# Fitting a helical minibinder to the strands of a DUF4440 protein

The site on this target, a bacterial DUF4440 domain-containing protein, poses a problem of mixed chemistry. Its strands display tyrosine and isoleucine among acidic and basic side chains, so a binder must cover nonpolar surface while leaving charged groups access to water or a partner.

Target sequence: MKELENYILSVNTCDEALIREVWSAQDICSMIFPKGEIEGLQAIIDSFYHGAMAQYEKRKLQQDAVKIQEFGDITIVRFYWTLYAIMRDSGEHIINKGRETQVYRSFPTGKKLIHVHYSRLP

Starting minibinder, 72 residues: HIPSKSESHELNEARIEAGLNPNELRLFQKQRAIVEMAFKMDSEGEQAELQRQLDEFEAEAIKHGAYFLLNF

In silico complex, binder last:
Amino acid sequence: MKELENYILSVNTCDEALIREVWSAQDICSMIFPKGEIEGLQAIIDSFYHGAMAQYEKRKLQQDAVKIQEFGDITIVRFYWTLYAIMRDSGEHIINKGRETQVYRSFPTGKKLIHVHYSRLP
Amino acid sequence: HIPSKSESHELNEARIEAGLNPNELRLFQKQRAIVEMAFKMDSEGEQAELQRQLDEFEAEAIKHGAYFLLNF
Repeated sequence: MKELENYILSVNTCDEALIREVWSAQDICSMIFPKGEIEGLQAIIDSFYHGAMAQYEKRKLQQDAVKIQEFGDITIVRFYWTLYAIMRDSGEHIINKGRETQVYRSFPTGKKLIHVHYSRLP
Repeated sequence: HIPSKSESHELNEARIEAGLNPNELRLFQKQRAIVEMAFKMDSEGEQAELQRQLDEFEAEAIKHGAYFLLNF
């Protein structure tokens, strides 16, 4: 799924233009992750991309076991993920694993991300 | 003299390594190699090898009780 690949690239790069292409401009977007929950695209940019993801100097996110369910103009995507990263402050190399649910809405321009919920694997 | 960011990272790494037993040290270094491999790899064949090494690393960390290397 092209839209999921673009989301992954947005996490790896934290490129604001790509982030705004991936997420819906028409919806109130939201994200739930281990640190808490965020509502609004600008808040996601500030807290998730420039906050949580910026703690890493380098990032590579990979998906696995992707499942896609379509319900009219809503698409639910579920997958396992692995994050390979280097901590910005300590320089430690880390590997995090988790699970994720994403919700997309279809527009004439393509599917846009409206919600992400992820957690770490036990 | 205040160390640079790169020098600070090297000092942190050396401190961590000094507290590790031989098995823990080998696994700590393996984790670093796996992450560096992930950043350099971009093909399906390379991704399969990366996954194999990650699976082996995790199994070995569990075997040796090196749970601090497992990010659950």

Each step makes one mutation in the parent, meaning the best design so far. All structures and binding effects here are computed, and none is measured in a laboratory.

## Step 1: F72Y

Q: Can I order F72Y without worrying about losing binding?

A: Yes, binding is predicted to hold steady. The binder's last residue rests against target P122 with either ring, and the added hydroxyl finds no partner. The starting design remains the parent.

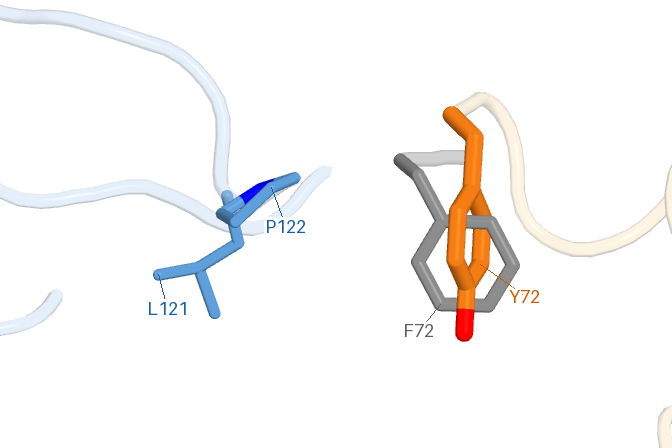
F72Y near target L121 and P122, with the old side chain gray, the new one orange and target residues blue. Only one of the repeated predictions is pictured each time, with dashes for its possible hydrogen bonds; the description keeps to bonds found in a majority of the models.

## Step 2: K5Q

Q: Where does K5Q stand relative to the parent?

A: Level in predicted binding, so it is not kept. In helix 1, binder K5 forms a salt bridge with target E57 but also sits near the positive target R88. Glutamine retains the hydrogen bond to the R88 backbone while removing both attraction and repulsion, which may cancel.

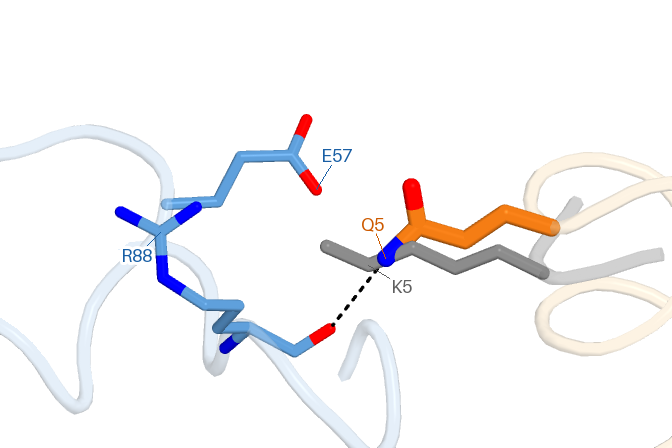
K5Q with target E57 and R88.

## Step 3: N71I

Q: How does N71I alter recognition of the target?

A: Predicted recognition is unchanged, and the parent stays. This asparagine in the binder's tail touches target I95 and N96 and hydrogen-bonds to the I95 backbone. Isoleucine cannot make that bond and only grazes the area, suggesting that the bond contributes little.

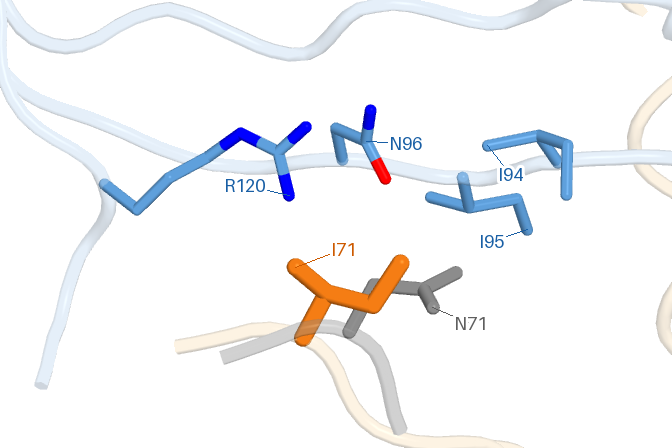
N71I with target I94, I95, N96 and R120.

## Step 4: N71H

Q: Is N71H an improvement or a regression?

A: Neither; it is predicted to perform on par and is set aside. Histidine preserves contact with target I95 and N96 without the backbone hydrogen bond, which again looks dispensable.

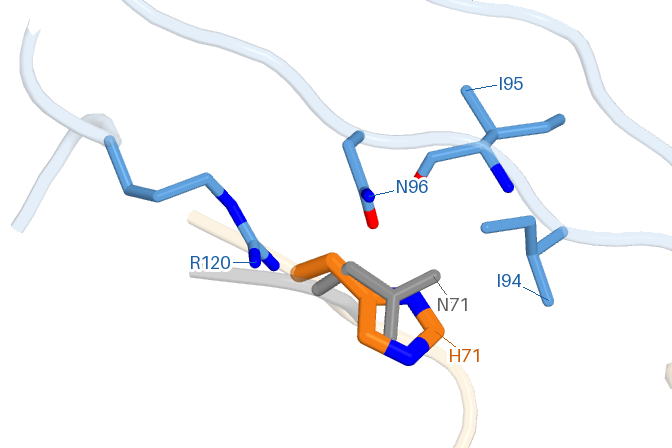
N71H with target I94, I95, N96 and R120.

## Step 5: E58F

Q: Does E58F do anything to binding at all?

A: Not really; the computed effect is neutral, and E58 stays. This helix 3 position trades a salt bridge with target K97 for ring packing against target I95 and K97. Among other shifts, binder Q47 gains a hydrogen bond to target Q62, while binder M41 loses its backbone bond to target K60. The gains may offset the losses.

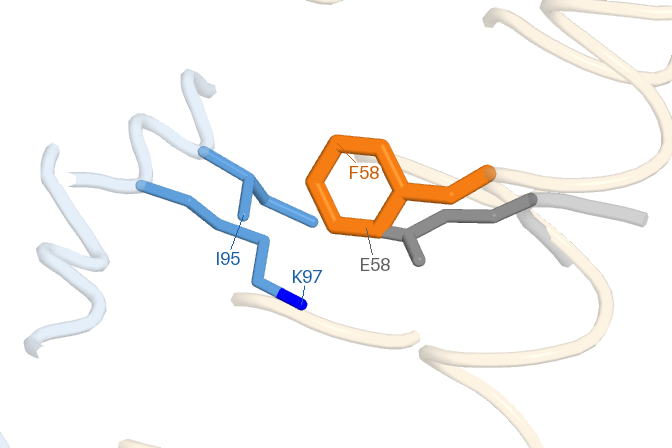
E58F with target I95 and K97.

## Step 6: Q31R

Q: Is Q31R likely to harm binding?

A: No, it is predicted to be a large improvement, and the variant becomes the parent. In helix 2, glutamine touches target I95 and hydrogen-bonds to the backbone of target H93. Arginine keeps both interactions and also lies against target E92, forming a salt bridge.

Its reach and positive charge probably explain the gain, which comes even though binder I16 loses contact with target E92 and binder N71 lets go of target I95.

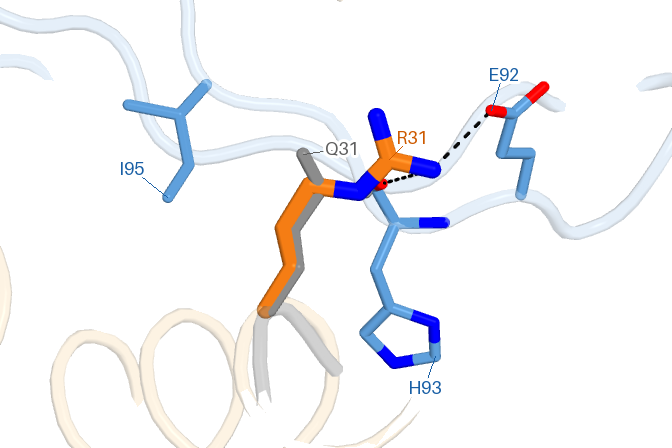
Q31R with target E92, H93 and I95.

## Step 7: F72Q

Q: Can I order F72Q without risking weaker binding?

A: Yes, binding is expected to improve, and F72Q joins the parent. By now the terminal phenylalanine only brushes the target, and glutamine likewise just skims target N96 and R120. Elsewhere, binder Q47 gains a hydrogen bond to target Q62 and binder N71 gains one to the target L121 backbone, while binder L54 leaves target Y84. The benefit may be indirect, since the glutamine's own contacts do not explain it.

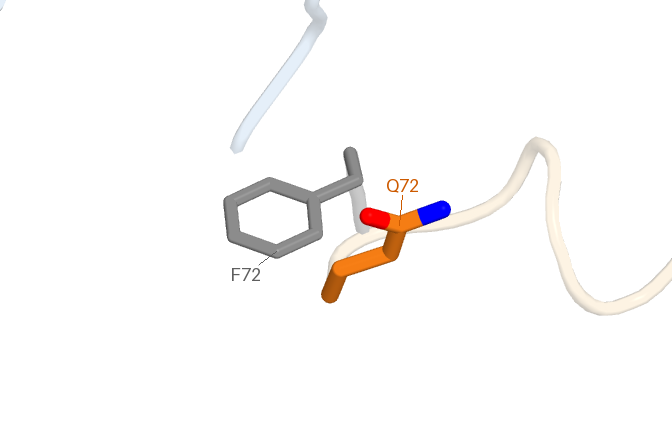
F72Q, with the old binder laid onto the new pose and no target residue close enough to draw.

## Step 8: N71W

Q: Where does N71W stand against the parent?

A: Level, by prediction, so N71 stays. In the parent, asparagine touches target N96 and hydrogen-bonds to the backbones of target K97 and L121. Tryptophan instead leans on target I95 and K97, and binder E58 loses its salt bridge to that lysine. Nonpolar contact seems to replace polar contact without profit.

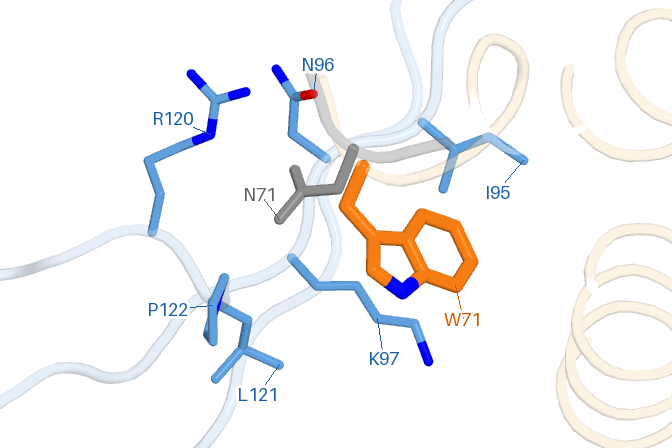
N71W with target I95, N96, K97, R120, L121 and P122.

## Step 9: M41A

Q: How does M41A change the way the binder recognises the target?

A: Modelled recognition improves, and M41A is carried forward. This loop residue hydrogen-bonds to target K60 through its backbone, which alanine does too. Binder L54 also regains contact with target Y84. Trimming a flexible side chain may help the binder settle, though the contacts at position 41 show no cause.

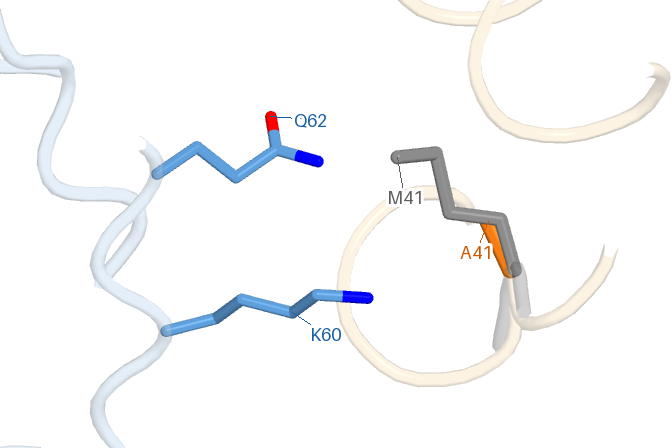
M41A with target K60 and Q62.

## Step 10: L50F

Q: Is L50F an improvement or a regression over the parent?

A: A predicted regression, so L50 stays. The helix 3 leucine sits against target Y84. Phenylalanine reaches both Y84 and target Q62, but binder I34 loses its contact with that tyrosine. The larger ring may crowd a shared surface.

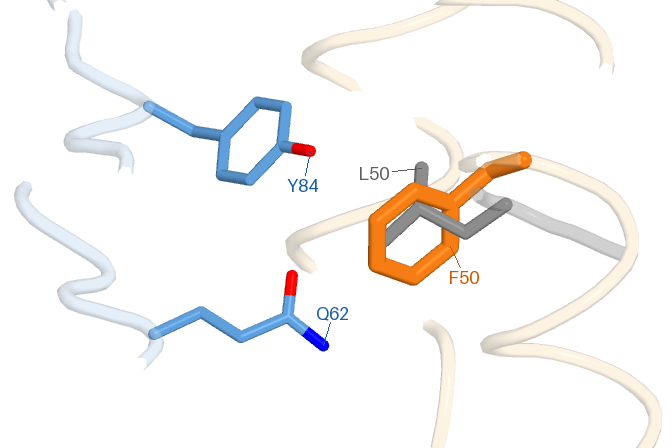
L50F with target Q62 and Y84.

## Step 11: E13K

Q: Does E13K affect binding at all?

A: Not really; it is predicted to be neutral and is not kept. The helix 1 glutamate only skirts target G91 and H93, and lysine makes no lasting contact. The position is probably too peripheral for a charge reversal to matter.

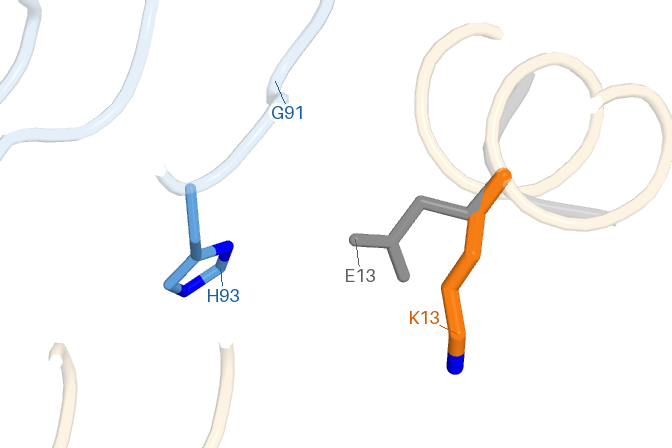
E13K with target G91 and H93.

## Step 12: L50S

Q: Is L50S likely to be harmful?

A: No, the prediction is neutral, and the parent stays. Serine gives up most of leucine's contact with target Y84, and binder I34 leaves target I95. Meanwhile, binder Q47 settles against target Q62 and binder Q51 hydrogen-bonds to target T82, possibly compensating. Position 50 appears to tolerate shrinking better than growing.

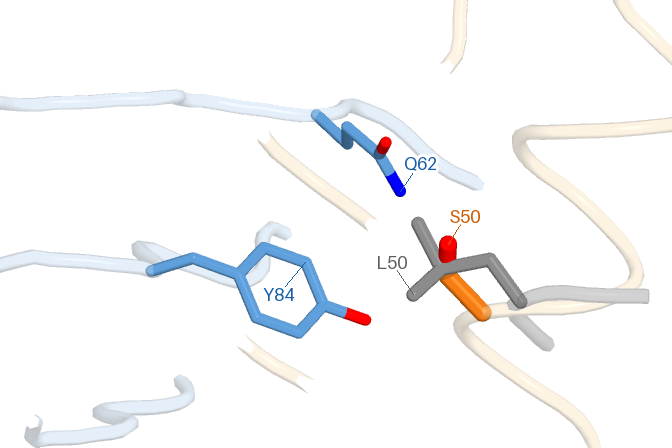
L50S with target Q62 and Y84.

## Step 13: L54I

Q: Can I order L54I without worrying about binding?

A: No, binding is predicted to drop, so L54 stays. From helix 3, leucine spans target Y84 and I95. Isoleucine reaches only Y84, and binder I34 loses contact with that ring. The two side chains are the same size, so branching nearer the backbone is the likely difficulty.

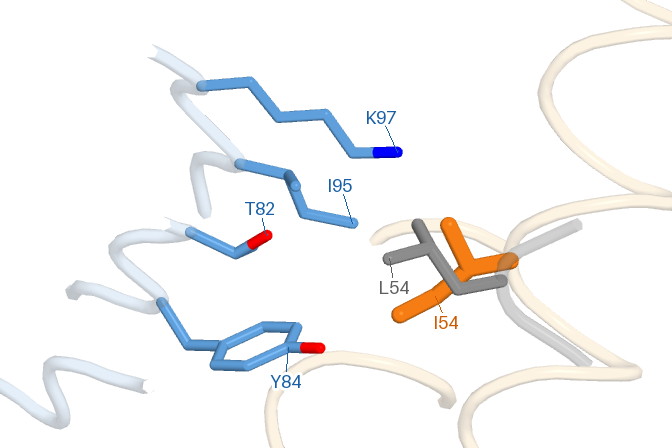
L54I with target T82, Y84, I95 and K97.

## Step 14: R31Q

Q: Where does R31Q stand relative to the parent?

A: Behind it in predicted binding, so R31 stays. Glutamine still touches target I95 but loses the salt bridge and packing with target E92, along with the bond to the target H93 backbone. Binder I16 returns to E92, apparently without making up the difference. This supports the reading of step 6.

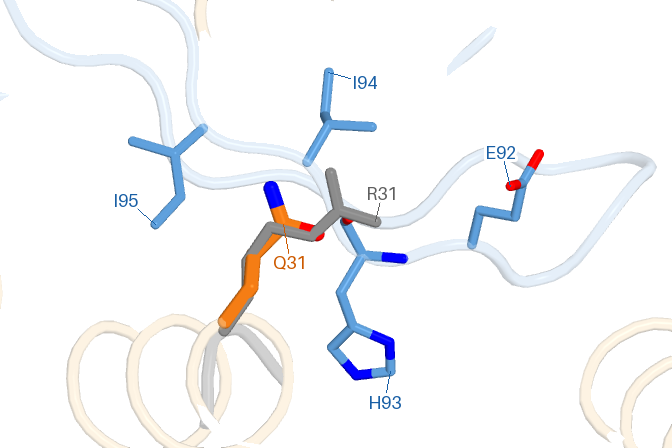
R31Q with target E92, H93, I94 and I95.

## Step 15: I34Y

Q: How does I34Y alter recognition?

A: Predicted recognition worsens, and the mutation is dropped. The helix 2 isoleucine nestles against target Y84 and I95, whereas tyrosine hardly engages either, perhaps because it is too bulky to fit. New contacts from binder Q47, Q51 and D55 to target Q62, T82 and K97, respectively, do not rescue it.

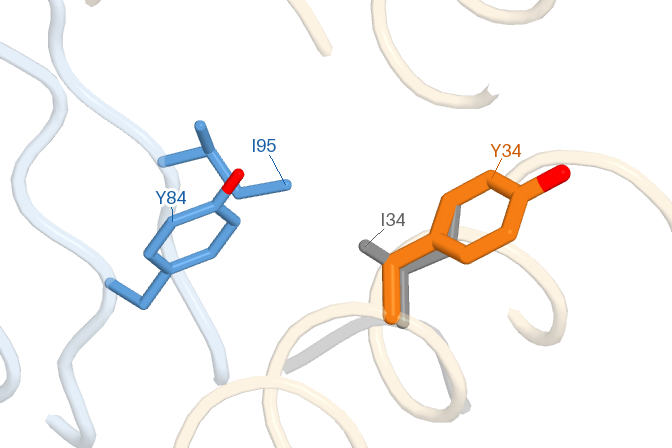
I34Y with target Y84 and I95.

## Step 16: I34V

Q: For binding, is I34V an improvement or a regression?

A: Neither; it is computed to be on par, and I34 stays. Valine holds on to target I95, but both it and binder L54 lose target Y84. Binder F57 gains contact with I95, which may compensate. A smaller aliphatic residue seems easier to accommodate here than tyrosine.

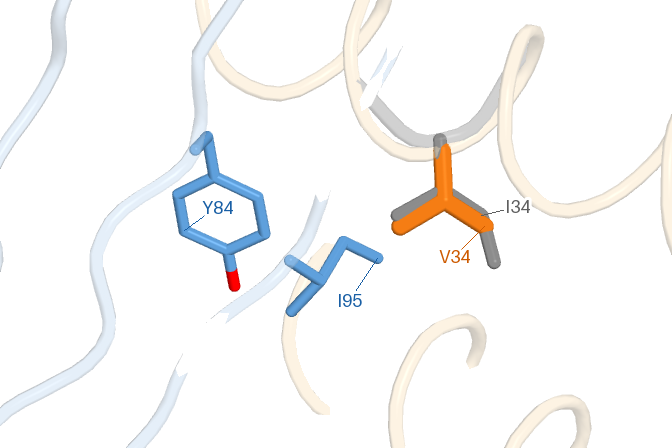
I34V with target Y84 and I95.

## Step 17: F39W

Q: Does F39W do anything to binding?

A: Not really; predicted binding is similar, and F39 stays. Either ring in helix 2 covers target K58, R59, K60, Y84, A85 and I86. Tryptophan recruits no further target residue, and binder I34 loses target Y84, so the extra size appears to buy nothing.

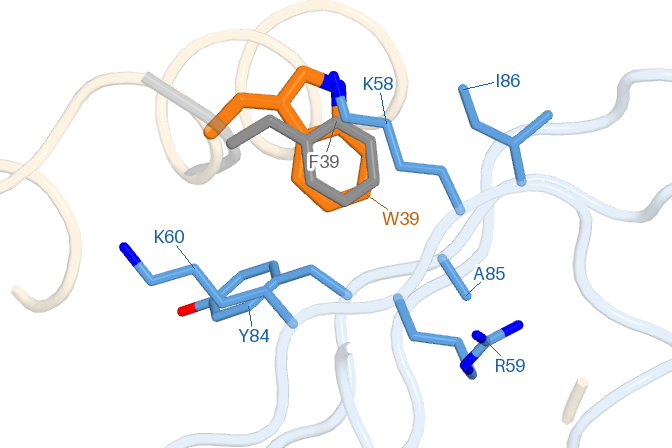
F39W with target K58, R59, K60, Y84, A85 and I86.

## Step 18: E58P

Q: Is E58P likely to harm binding?

A: Yes, it is predicted to be harmful and is not kept. Proline loses the packing and salt bridge with target K97. Binder I34 also loses target Y84, and binder A41 its bond to target K60, although binder L54 gains target T82.

E58F gives up the salt bridge without a penalty on an earlier parent, so charge alone is an unlikely explanation. Proline offers no replacement contact and, lacking a backbone NH, may distort helix 3.

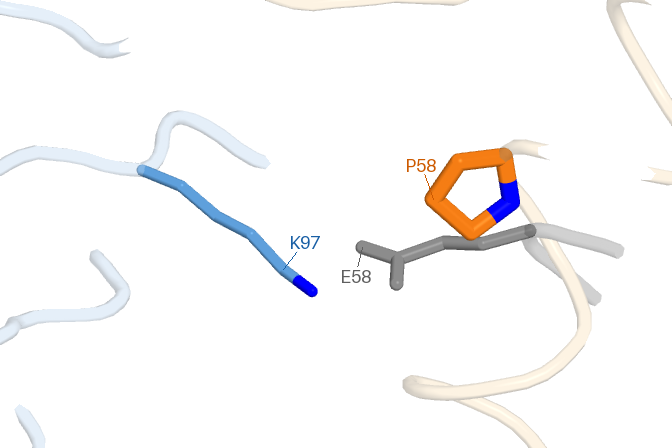
E58P with target K97.

## Step 19: R31E

Q: Can I order R31E without fear of losing binding?

A: No, predicted binding falls sharply, and R31 stays. Glutamate retains only the contact with target I95, losing those with target E92 and H93. Binder I16 regains E92, while binder E58 loses its packing against target K97. The drop exceeds that of neutral glutamine, plausibly because a negative charge now sits near the acidic E92.

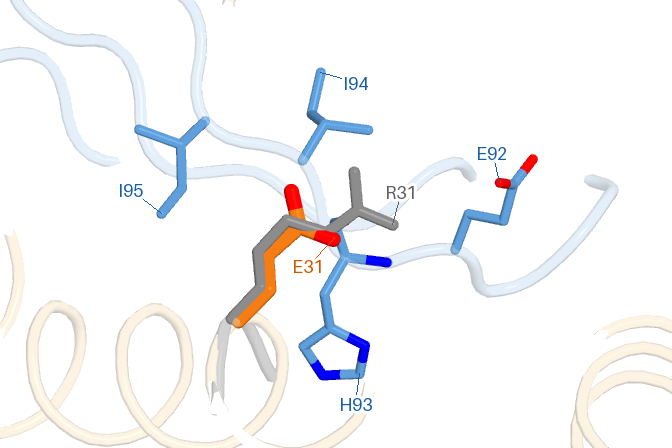
R31E with target E92, H93, I94 and I95.

## What this target wants from a binder

The best design is Q31R/M41A/F72Q. It is predicted to bind far better than the start, and its interface is modelled with confidence.

Final sequence: HIPSKSESHELNEARIEAGLNPNELRLFQKRRAIVEMAFKADSEGEQAELQRQLDEFEAEAIKHGAYFLLNQ

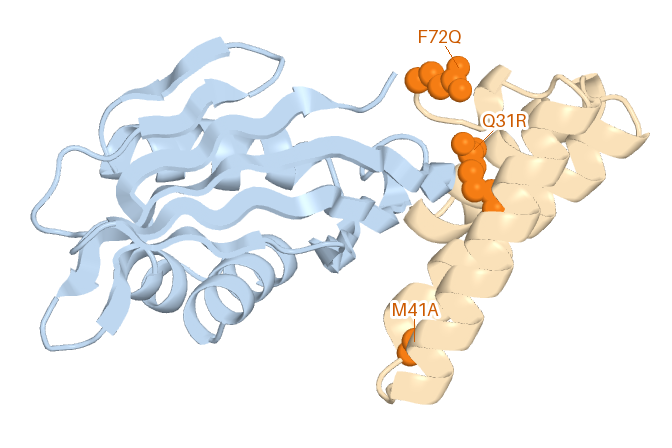
The final complex, with the target pale blue, the binder pale orange and side chains that differ from the start as orange spheres.

Above all, the predictions favor arginine at binder position 31, where it pairs with target E92, bonds to the target H93 backbone and touches target I95. Glutamine does worse there, and glutamate far worse.

Around target Y84 and I95, they favor aliphatic side chains of suitable shape: isoleucine or valine at binder position 34, and leucine at 54. Position 50 accepts leucine or serine. Binder position 39 covers a broad patch with either phenylalanine or tryptophan, and position 58 meets target K97 with either glutamate or phenylalanine.

In the binder's loops, alanine is favored over methionine at 41 and glutamine over phenylalanine at 72, perhaps for indirect reasons. Positions 5, 13 and 71 are indifferent to the mutations tried.

The predictions advise against a negative charge at binder position 31, aromatic bulk at 34 or 50, isoleucine at 54 and proline at 58.